The target is a DUF4440 domain-containing protein from Burkholderiaceae, possibly just one domain of it: MNAVAERSPALVAPDAQTLSRLRDLDAAMLALPQTEIAIDHLIHGGMYARTAHVPADQLVSGALLHRATVLVISGDVTVFTGTDAVRLTGFHILPGSAGRKQLFRTHTETHMTMVLRSDAQSVDEAEHEFTSEPELLMKSAGSVTITGEKA

The starting binder is an antibody Fv, numbered sequentially along each chain: VH: EVQLVESGGGVVQPGRSLRLSCAASGFTFSIYDMHWVRQAPGKGLEWVAVIWLNGSKKYYADSVKGRFTISRDNSKSTLYLQMNNLRAEDTAVYYCAREDPLYWYNLNGSSLYFDYWGQGTLVTVSS VL: QSVLTQPPSVSAAPGQKVTISCSGSSSNIGSNGVSWYQQLPGTAPKLLIYDNDERPSGIPDRFSGSKSGTSATLGITGLQTGDEADYYCGTWDDSGDSVVFGGGTKLTVL

Structure prediction before any mutation:
């Protein structure tokens, strides 16, 4: 009999009561001085990839994401899954459902890429596709690559 | 190295005031909720108050409501407790503790995560 | 009177197992995660268990927790003399918007 390892969690939309409580956390964190986070953007072949390079010892509470995403994580990070907090160490690829809320704490420098389907031709257009709260997105210096490759 | 160091305790008469401080270092203070917890000599732990990371919400134990005020200064990484109209039953060692708010949002209810505590400061209220 | 009820003391010999109970209500243990704290003589409390049964890094697996209904239990196996301490359960209470602790249990290792 083989032991079955716990699979990496799926990130799901929280229930409405939990989301309401998280809005209080959003407001609290927006009032604080913001850490600059490097964000790299790639638009290619009908996909948008957004990579955040997050320093250690950060708490990130961000936008509600309206689109399903694939999330690639490399680091030591505690992630809110929509139902609980789960600590992930190493390399993980997670499914993210539409309606999920970005919330995590980094213990080491952590790299996080979300990938989603997009027909956008600019970063601003892509951001408005996946959230109605673009003002909650981390903004900092990073690379932008738009290839023009079609899906 | 995470450190929390309380100060400001002492001996005071009933009806007087004291202000406690808790100096934090070794972590990003502004992204943690902060609590005061007290322990009367030979007694158990009694929660006193909490303040959210930006100071926007505060909750108090019934025993101290209207007399104590919790506050924080994130630019100085310092937590405070203003204690007014002190009573003999306020005599205790006062601890500050940090709480990771991420564990608050579990679907199965809020989970308290007090992972670091200070060493405490003694407040004695006596005639 | 503590909102959460613990036995005032328990004792056992080295190498044995003890359990420490914590009884509450639907507004606290019944609705929220239970944490447990160890307080060695003359020291600040230390987190042992959070969210009913989870151990923070560095806590050995001979410490365990569980919850059923409005009650929680801390288990300690392989007792050592260094385990002699006071143990507290704690949780959030929805009705009072407050943290509540048990009265504490003194563990003596004989």
């Amino acid at each position: 009999m083989n032991a079955v390892a716990e699979r990496s969690p799926a990130l799901v939309a929280p229930d409405a009561q939990t989301l309401s409580r998280l809005r209080d956390l959003d407001a609290a964190m927006l009032a604080l001085p913001q850490t600059e986070i490097a964000i790299d953007h790639l638009i290619h072949g009908g996909m948008y990839a957004r990579t955040a390079h997050v320093p250690a010892d950060q708490l990130v509470s961000g936008a509600l994401l309206h689109r399903a995403t694939v999330l690639v994580i490399s680091g030591d990070v505690t992630v809110f899954t929509g139902t609980d907090a789960v600590r992930l160490t190493g390399f993980h690829i997670l499914p993210g459902s539409a309606g999920r809320k970005q919330l995590f704490r980094t213990h080491t420098e952590t790299h996080m890429t979300m990938v989603l389907r997009s027909d956008a031709q600019s970063v601003d257009e892509a951001e408005h596709e996946f959230t109605s709260e673009p003002e909650l997105l981390m903004k900092s210096a990073g690379s932008v690559t738009i290839t023009g490759e079609k899906a | 190295e995470v450190q929390l160091v309380e100060s400001g305790g002492g001996v005071v008469q009933p009806g007087r005031s004291l202000r406690l401080s808790c100096a934090a270092s070794g972590f990003t203070f502004s992204i943690y909720d902060m609590h005061w917890v007290r322990q009367a000599p030979g007694k158990g732990l009694e929660w006193v108050a909490v303040i959210w990371l930006n100071g926007s919400k505060k909750y108090y134990a019934d025993s101290v409501k209207g007399r104590f005020t919790i506050s924080r200064d994130n630019s100085k990484s310092t937590l405070y407790l203003q204690m007014n109209n002190l009573r003999a039953e306020d005599t205790a060692v006062y601890y500050c503790a940090r709480e990771d708010p991420l564990y608050w949002y579990n679907l199965n209810g809020s989970s308290l995560y007090f992972d670091y505590w200070g060493q405490g400061t003694l407040v004695t209220v006596s005639s | 009177q503590s909102v959460l009820t613990q036995p005032p003391s328990v004792s056992a010999a080295p190498g044995q197992k003890v359990t420490i109970s914590c009884s509450g209500s639907s507004s606290n243990i019944g609705s929220n995660g239970v944490s447990w704290y160890q307080q060695l003589p003359g020291t600040a409390p230390k987190l042992l268990i959070y969210d009913n049964d989870e151990r923070p890094s560095g806590i050995p697996d001979r410490f365990s927790g569980s919850k059923s209904g409005t009650s929680a239990t801390l288990g300690i196996t392989g007792l050592q003399t260094g385990d002699e301490a006071d143990y507290y359960c704690g949780t959030w209470d929805d009705s009072g918007d407050s943290v509540v602790f048990g009265g504490g249990t003194k563990l003596t290792v004989l």

The site on the target combines a helical face, including Arg21, Asp24, Leu25 and Ala28, with strands bearing Asp57, Leu59, Thr78 and Arg105 and loops bearing Leu32 and Thr83. All structures and binding outcomes here come from computation, and none has been measured experimentally.

How do isoleucine in place of heavy-chain Ser30 and glycine in place of heavy-chain Asn106 affect recognition? The serine grazes target Leu32, and the asparagine rests against target Asp84. Predicted recognition is essentially unchanged, so the starting design remains the running best. The antibody shifts: the isoleucine meets target Ala28 and Leu32, and the glycine backbone hydrogen-bonds to target Thr18. Heavy-chain Thr28 loses its bonds to target Asp57, so gains and losses may cancel.

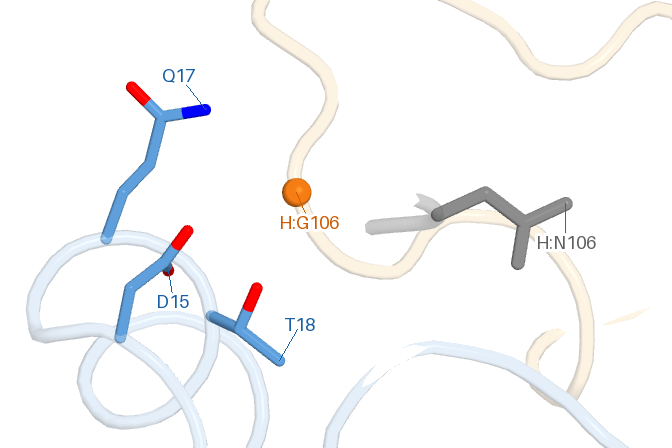
Glycine in place of heavy-chain Asn106 near target Asp15, Gln17 and Thr18, with the old side chain gray, the new residue orange and the target blue. These views use one predicted model apiece and draw its polar contacts as dashes; the text follows the consensus of the predictions, so the two can differ.

Would lysine in place of heavy-chain Tyr103, which lies against target Ala85, improve on the running best? No, the prediction is a large setback. No reliable binding arrangement emerges, probably because a flexible, charged chain cannot replace an aromatic ring on this small nonpolar contact.

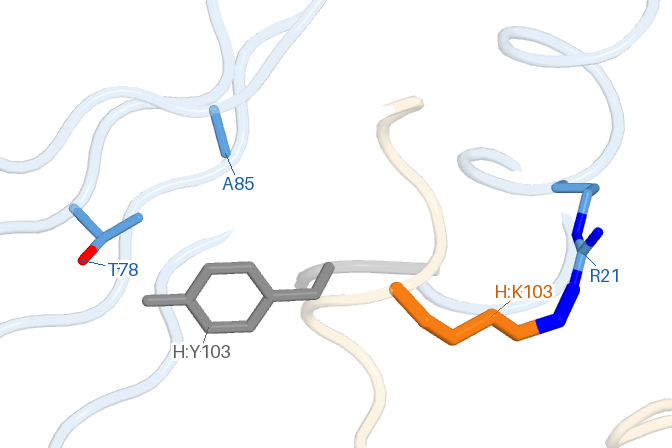
Lysine in place of heavy-chain Tyr103, with target Arg21, Thr78 and Ala85.

Is affinity likely to rise or fall with lysine in place of heavy-chain Thr28, tryptophan in place of Leu53 and arginine in place of Asp100? The original residues respectively hydrogen-bond to target Asp57, cover target Ala28 and Leu32, and form a salt bridge with target Arg105. Predicted affinity falls steeply, and the antibody's placement becomes uncertain. Putting a positive charge opposite target Arg105 is a plausible cause, though the substitutions cannot be separated.

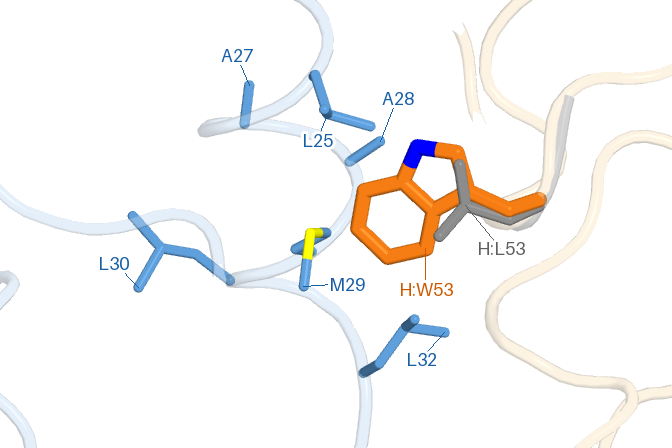
Tryptophan in place of heavy-chain Leu53, with target Leu25, Ala28, Met29 and Leu32.

What happens to recognition with methionine in place of heavy-chain Ser30 and leucine in place of heavy-chain Asn54? The serine brushes target Leu32, while the asparagine sits against target Ala28 and Leu32. Predicted recognition suffers badly. With no dependable structure, the cause is unclear, but adding hydrophobic groups beside this nonpolar patch is evidently not enough.

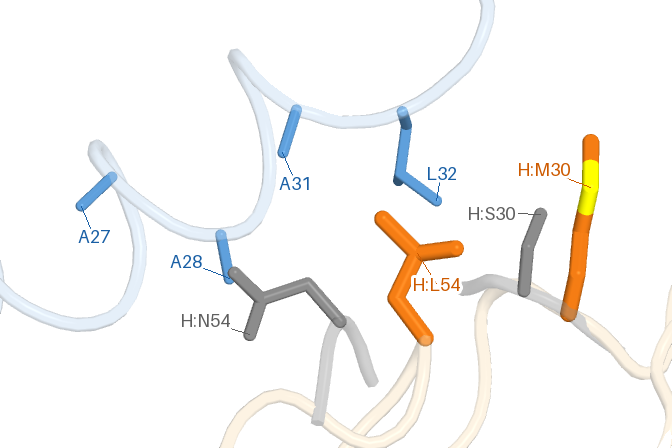
Methionine in place of heavy-chain Ser30 and leucine in place of Asn54, near target Ala28, Ala31 and Leu32.

Would arginine in place of heavy-chain Thr28, with glycine in place of heavy-chain Leu53, make a better design? The threonine bonds to target Asp57, and the leucine covers target Ala28 and Leu32. No, this is a major predicted setback, with no convincing complex. Glycine removes a hydrophobic side chain from the helical face, which may be costly.

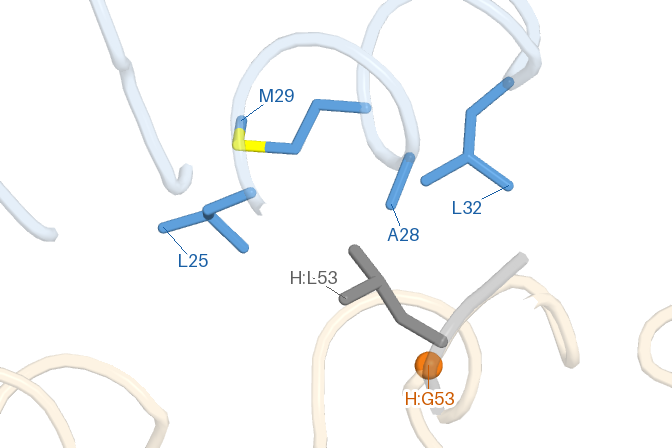
Glycine in place of heavy-chain Leu53, with target Leu25, Ala28, Met29 and Leu32.

Does arginine in place of heavy-chain Thr28 alone, altering that same partner of target Asp57, gain or lose affinity? It is predicted to gain, and this becomes the running best. The arginine lies against target Leu32 and Pro33, which its long aliphatic stem probably suits. This also points to the loss of heavy-chain Leu53 as the problem in the previous design.

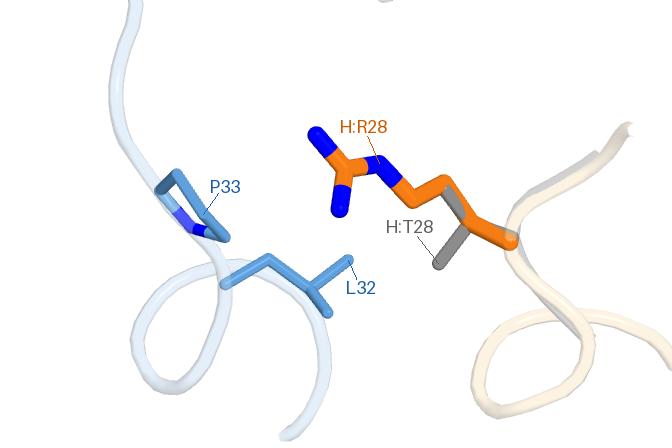
Arginine in place of heavy-chain Thr28, with target Leu32 and Pro33.

How does recognition respond to isoleucine in place of heavy-chain Arg28 and lysine in place of heavy-chain Ser30? The arginine contacts target Leu32 and Pro33, and the serine skims target Ala28 and Leu32. Predicted recognition is much poorer, and no trustworthy arrangement is found. Either the arginine's reach is missed or the lysine fits poorly beside nonpolar residues, or both.

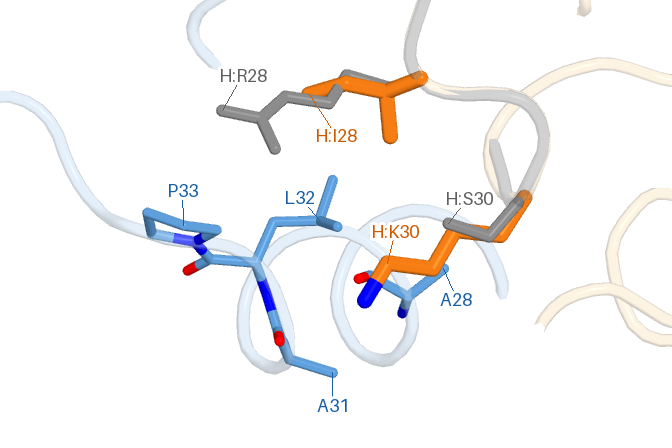
Isoleucine in place of heavy-chain Arg28 and lysine in place of Ser30, near target Ala28, Leu32 and Pro33.

Would glutamate in place of heavy-chain Trp52 and histidine in place of heavy-chain Asn108 be an improvement? The tryptophan now leans on target Arg21, and the asparagine just reaches target Gln17. No, the model predicts a setback. Neither new residue keeps a lasting contact, although heavy-chain Leu107 picks up target Asp15. Losing the broad ring and bringing an acid near target Asp24 may both hurt.

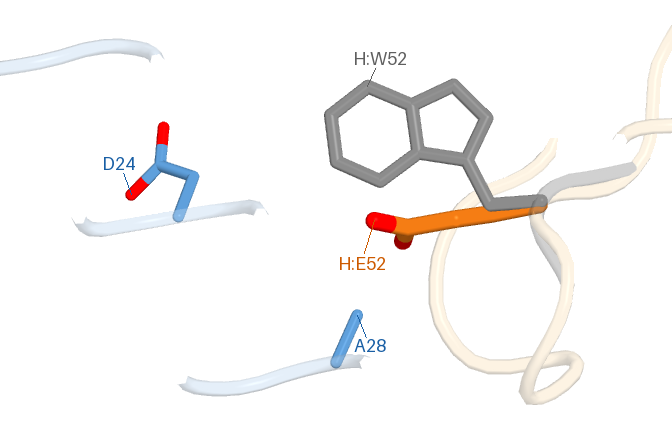
Glutamate in place of heavy-chain Trp52, with target Asp24 and Ala28.

Which way does affinity move with phenylalanine in place of heavy-chain Arg28, glutamine in place of Asp100 and histidine in place of Tyr105? The arginine touches target Leu32 and Pro33, and the aspartate pairs with target Arg105. The tyrosine bonds to target Thr18 and Ala85 and lies along target Phe80, Thr83 and Asp84. Predicted affinity drops sharply. The antibody shifts, and while phenylalanine keeps the arginine's contacts, glutamine has no stable partner and histidine only grazes target Asp84 and Ala85. The lost salt bridge and aromatic packing are the likely costs.

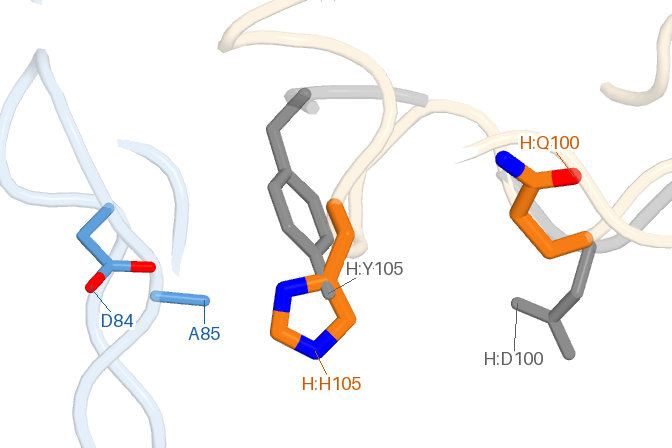
Histidine in place of heavy-chain Tyr105 and glutamine in place of Asp100, with target Asp84 and Ala85.

What do glycine in place of heavy-chain Ile31 and alanine in place of light-chain Trp92 do to recognition? The isoleucine contacts target Leu25, Ala28 and Met29, while the tryptophan has no consistent contact. Predicted recognition improves, and both substitutions enter the running best. The glycine backbone hydrogen-bonds to target Arg105, heavy-chain Arg28 and Tyr32 bond to target Asp57, and heavy-chain Trp52 meets target Ala28. Less bulk may let the loop settle against the strands, but the alanine, though it makes no steady contact, could contribute indirectly.

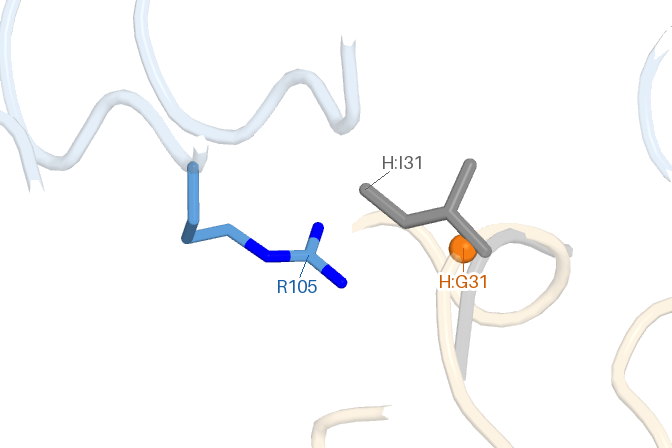
Glycine in place of heavy-chain Ile31, with target Arg105.

Would tryptophan in place of heavy-chain Asp100, the salt-bridge partner of target Arg105, improve the running best? No, it is a severe predicted setback, leaving no credible complex. This lone substitution suggests that the position needs a compact, negatively charged side chain.

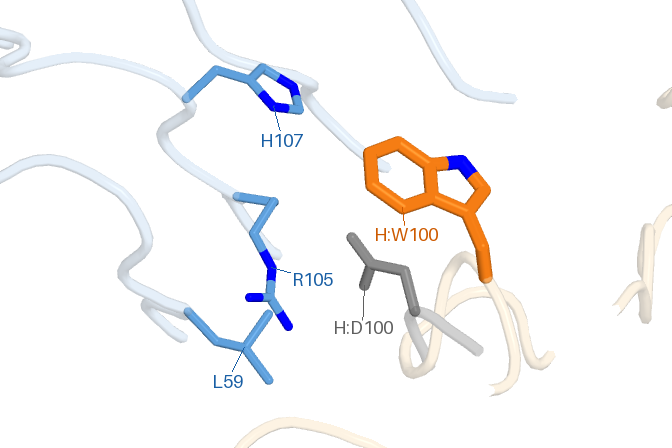
Tryptophan in place of heavy-chain Asp100, with target Leu59, Arg105 and His107.

Is affinity gained or lost with asparagine in place of heavy-chain Arg28, lysine in place of Gly31 and phenylalanine in place of Leu53? The first two bond through their backbones to target Asp57 and Arg105 respectively, and the leucine touches target Leu32. A large loss is predicted, with no settled placement. Repulsion between the lysine and target Arg105 is one possibility among several.

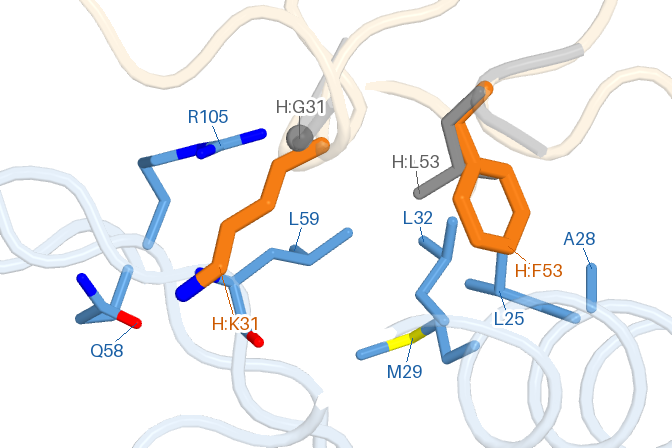
Phenylalanine in place of heavy-chain Leu53 and lysine in place of Gly31, near target Leu32, Leu59 and Arg105.

How is recognition affected by aspartate in place of both heavy-chain Gly31 and Asn54, with serine in place of heavy-chain Leu107? The glycine bonds to target Arg105, the asparagine bonds to target Ala28 and touches target Leu32, and the leucine packs and bonds with target Thr83. Predicted recognition suffers greatly. Heavy-chain Asp31 gains a salt bridge to target Arg105 and a bond to target Leu59, but Asp54 loses the asparagine's hydrogen bond and Ser107 keeps only the backbone bond. Heavy-chain Tyr32 also releases target Asp57. These losses apparently outweigh the new charge pair.

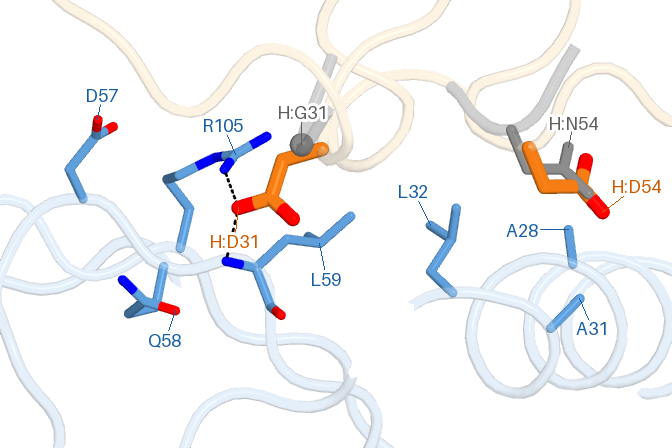
Aspartate in place of heavy-chain Gly31 and Asn54, near target Ala28, Leu32, Leu59 and Arg105.

Would asparagine in place of both heavy-chain Phe27 and Asp100, with threonine in place of heavy-chain Asn54, be a step forward? The phenylalanine brushes target Asp57, the aspartate pairs with target Arg105, and Asn54 holds target Ala28 and Leu32. No, the prediction is far worse, and the binding arrangement is unresolved. Removing the aspartate's charge is a likely contributor, although it is not isolated here.

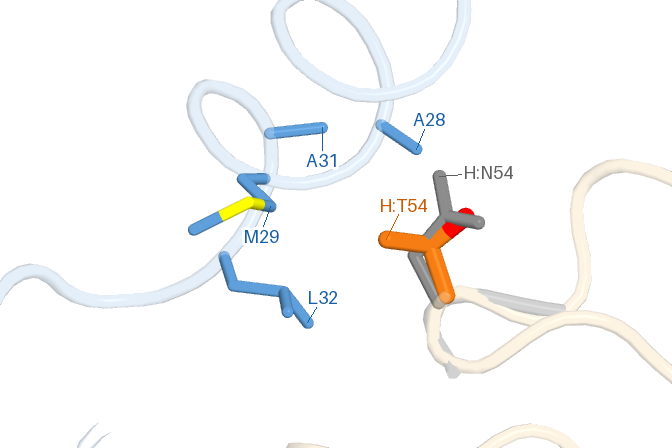
Threonine in place of heavy-chain Asn54, with target Ala28, Met29, Ala31 and Leu32.

Should affinity rise or fall with leucine in place of heavy-chain Tyr32, and arginine in place of both heavy-chain Tyr103 and light-chain Ser57? Tyr32 engages target Asp57 and Arg105, Tyr103 covers target Ala85, and the serine grazes target Arg87. It is expected to fall heavily, and no reliable complex forms in the model. The result echoes the earlier lysine at heavy-chain position 103, though any of these substitutions could contribute.

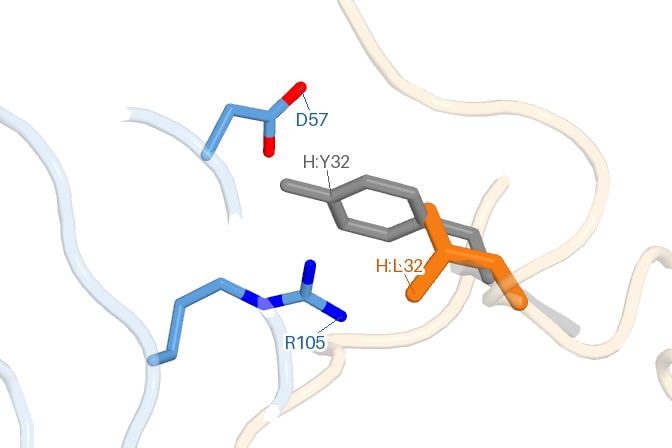
Leucine in place of heavy-chain Tyr32, with target Asp57 and Arg105.

What is the effect on recognition of glutamate in place of heavy-chain Asp33, isoleucine in place of Pro101 and methionine in place of Tyr113? Only the proline has a steady contact, with target Leu59. Predicted recognition improves, and all three join the running best. The isoleucine meets target Leu25 and heavy-chain Asn106 rests on target Asp84, while a few contacts lapse, including the bond from heavy-chain Tyr32 to target Asp57. Better hydrophobic packing may explain the gain, but the glutamate and methionine could act indirectly without holding the target.

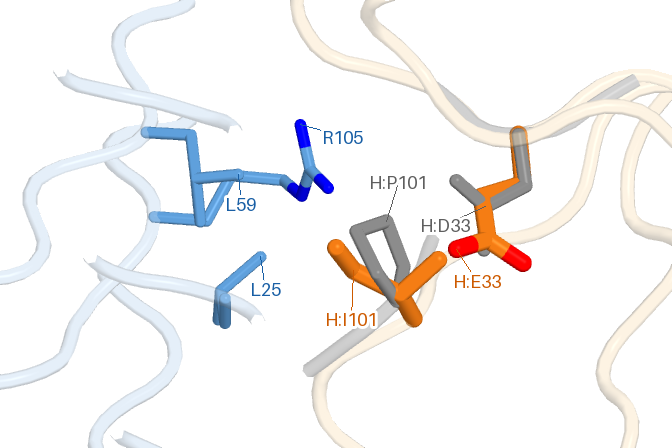
Isoleucine in place of heavy-chain Pro101 and glutamate in place of Asp33, near target Leu25, Leu59 and Arg105.

This design is the best overall, with a confidently modelled interface and much better predicted binding than the start. It carries heavy-chain Arg28, Gly31, Glu33, Ile101 and Met113, and light-chain Ala92.

Its sequence is: VH: EVQLVESGGGVVQPGRSLRLSCAASGFRFSGYEMHWVRQAPGKGLEWVAVIWLNGSKKYYADSVKGRFTISRDNSKSTLYLQMNNLRAEDTAVYYCAREDILYWYNLNGSSLMFDYWGQGTLVTVSS VL: QSVLTQPPSVSAAPGQKVTISCSGSSSNIGSNGVSWYQQLPGTAPKLLIYDNDERPSGIPDRFSGSKSGTSATLGITGLQTGDEADYYCGTADDSGDSVVFGGGTKLTVL

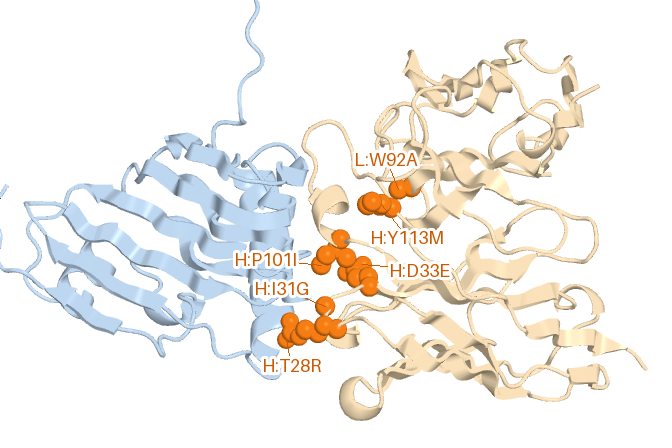
The final complex, with the target pale blue, the binder pale orange and the side chains that differ from the start as orange spheres.

The predictions favor a heavy-chain interface that surrounds target Arg105 with the acidic Asp100, the Tyr32 ring and the Gly31 backbone. Arginine does better than threonine at heavy-chain position 28, although its final contact is a backbone bond to target Asp57. Against the target's helical face, the model favors heavy-chain Trp52, a hydrophobic Leu53, a neutral Asn54 and nonpolar packing from Ile101 and Tyr105. Heavy-chain Tyr103 supplies a ring at target Thr78 and Ala85, and heavy-chain Leu107 holds target Thr83. Heavy-chain Lys57, Leu102, Trp104 and Ser110 also make contacts but remain untested.

The clearest things to avoid, by these predictions, are replacing the acid at heavy-chain position 100, putting a positive charge at 103 and stripping the side chain from 53. Charged residues at heavy-chain position 31 and replacements for Asn54 also look unfavorable, though they appear only alongside other substitutions.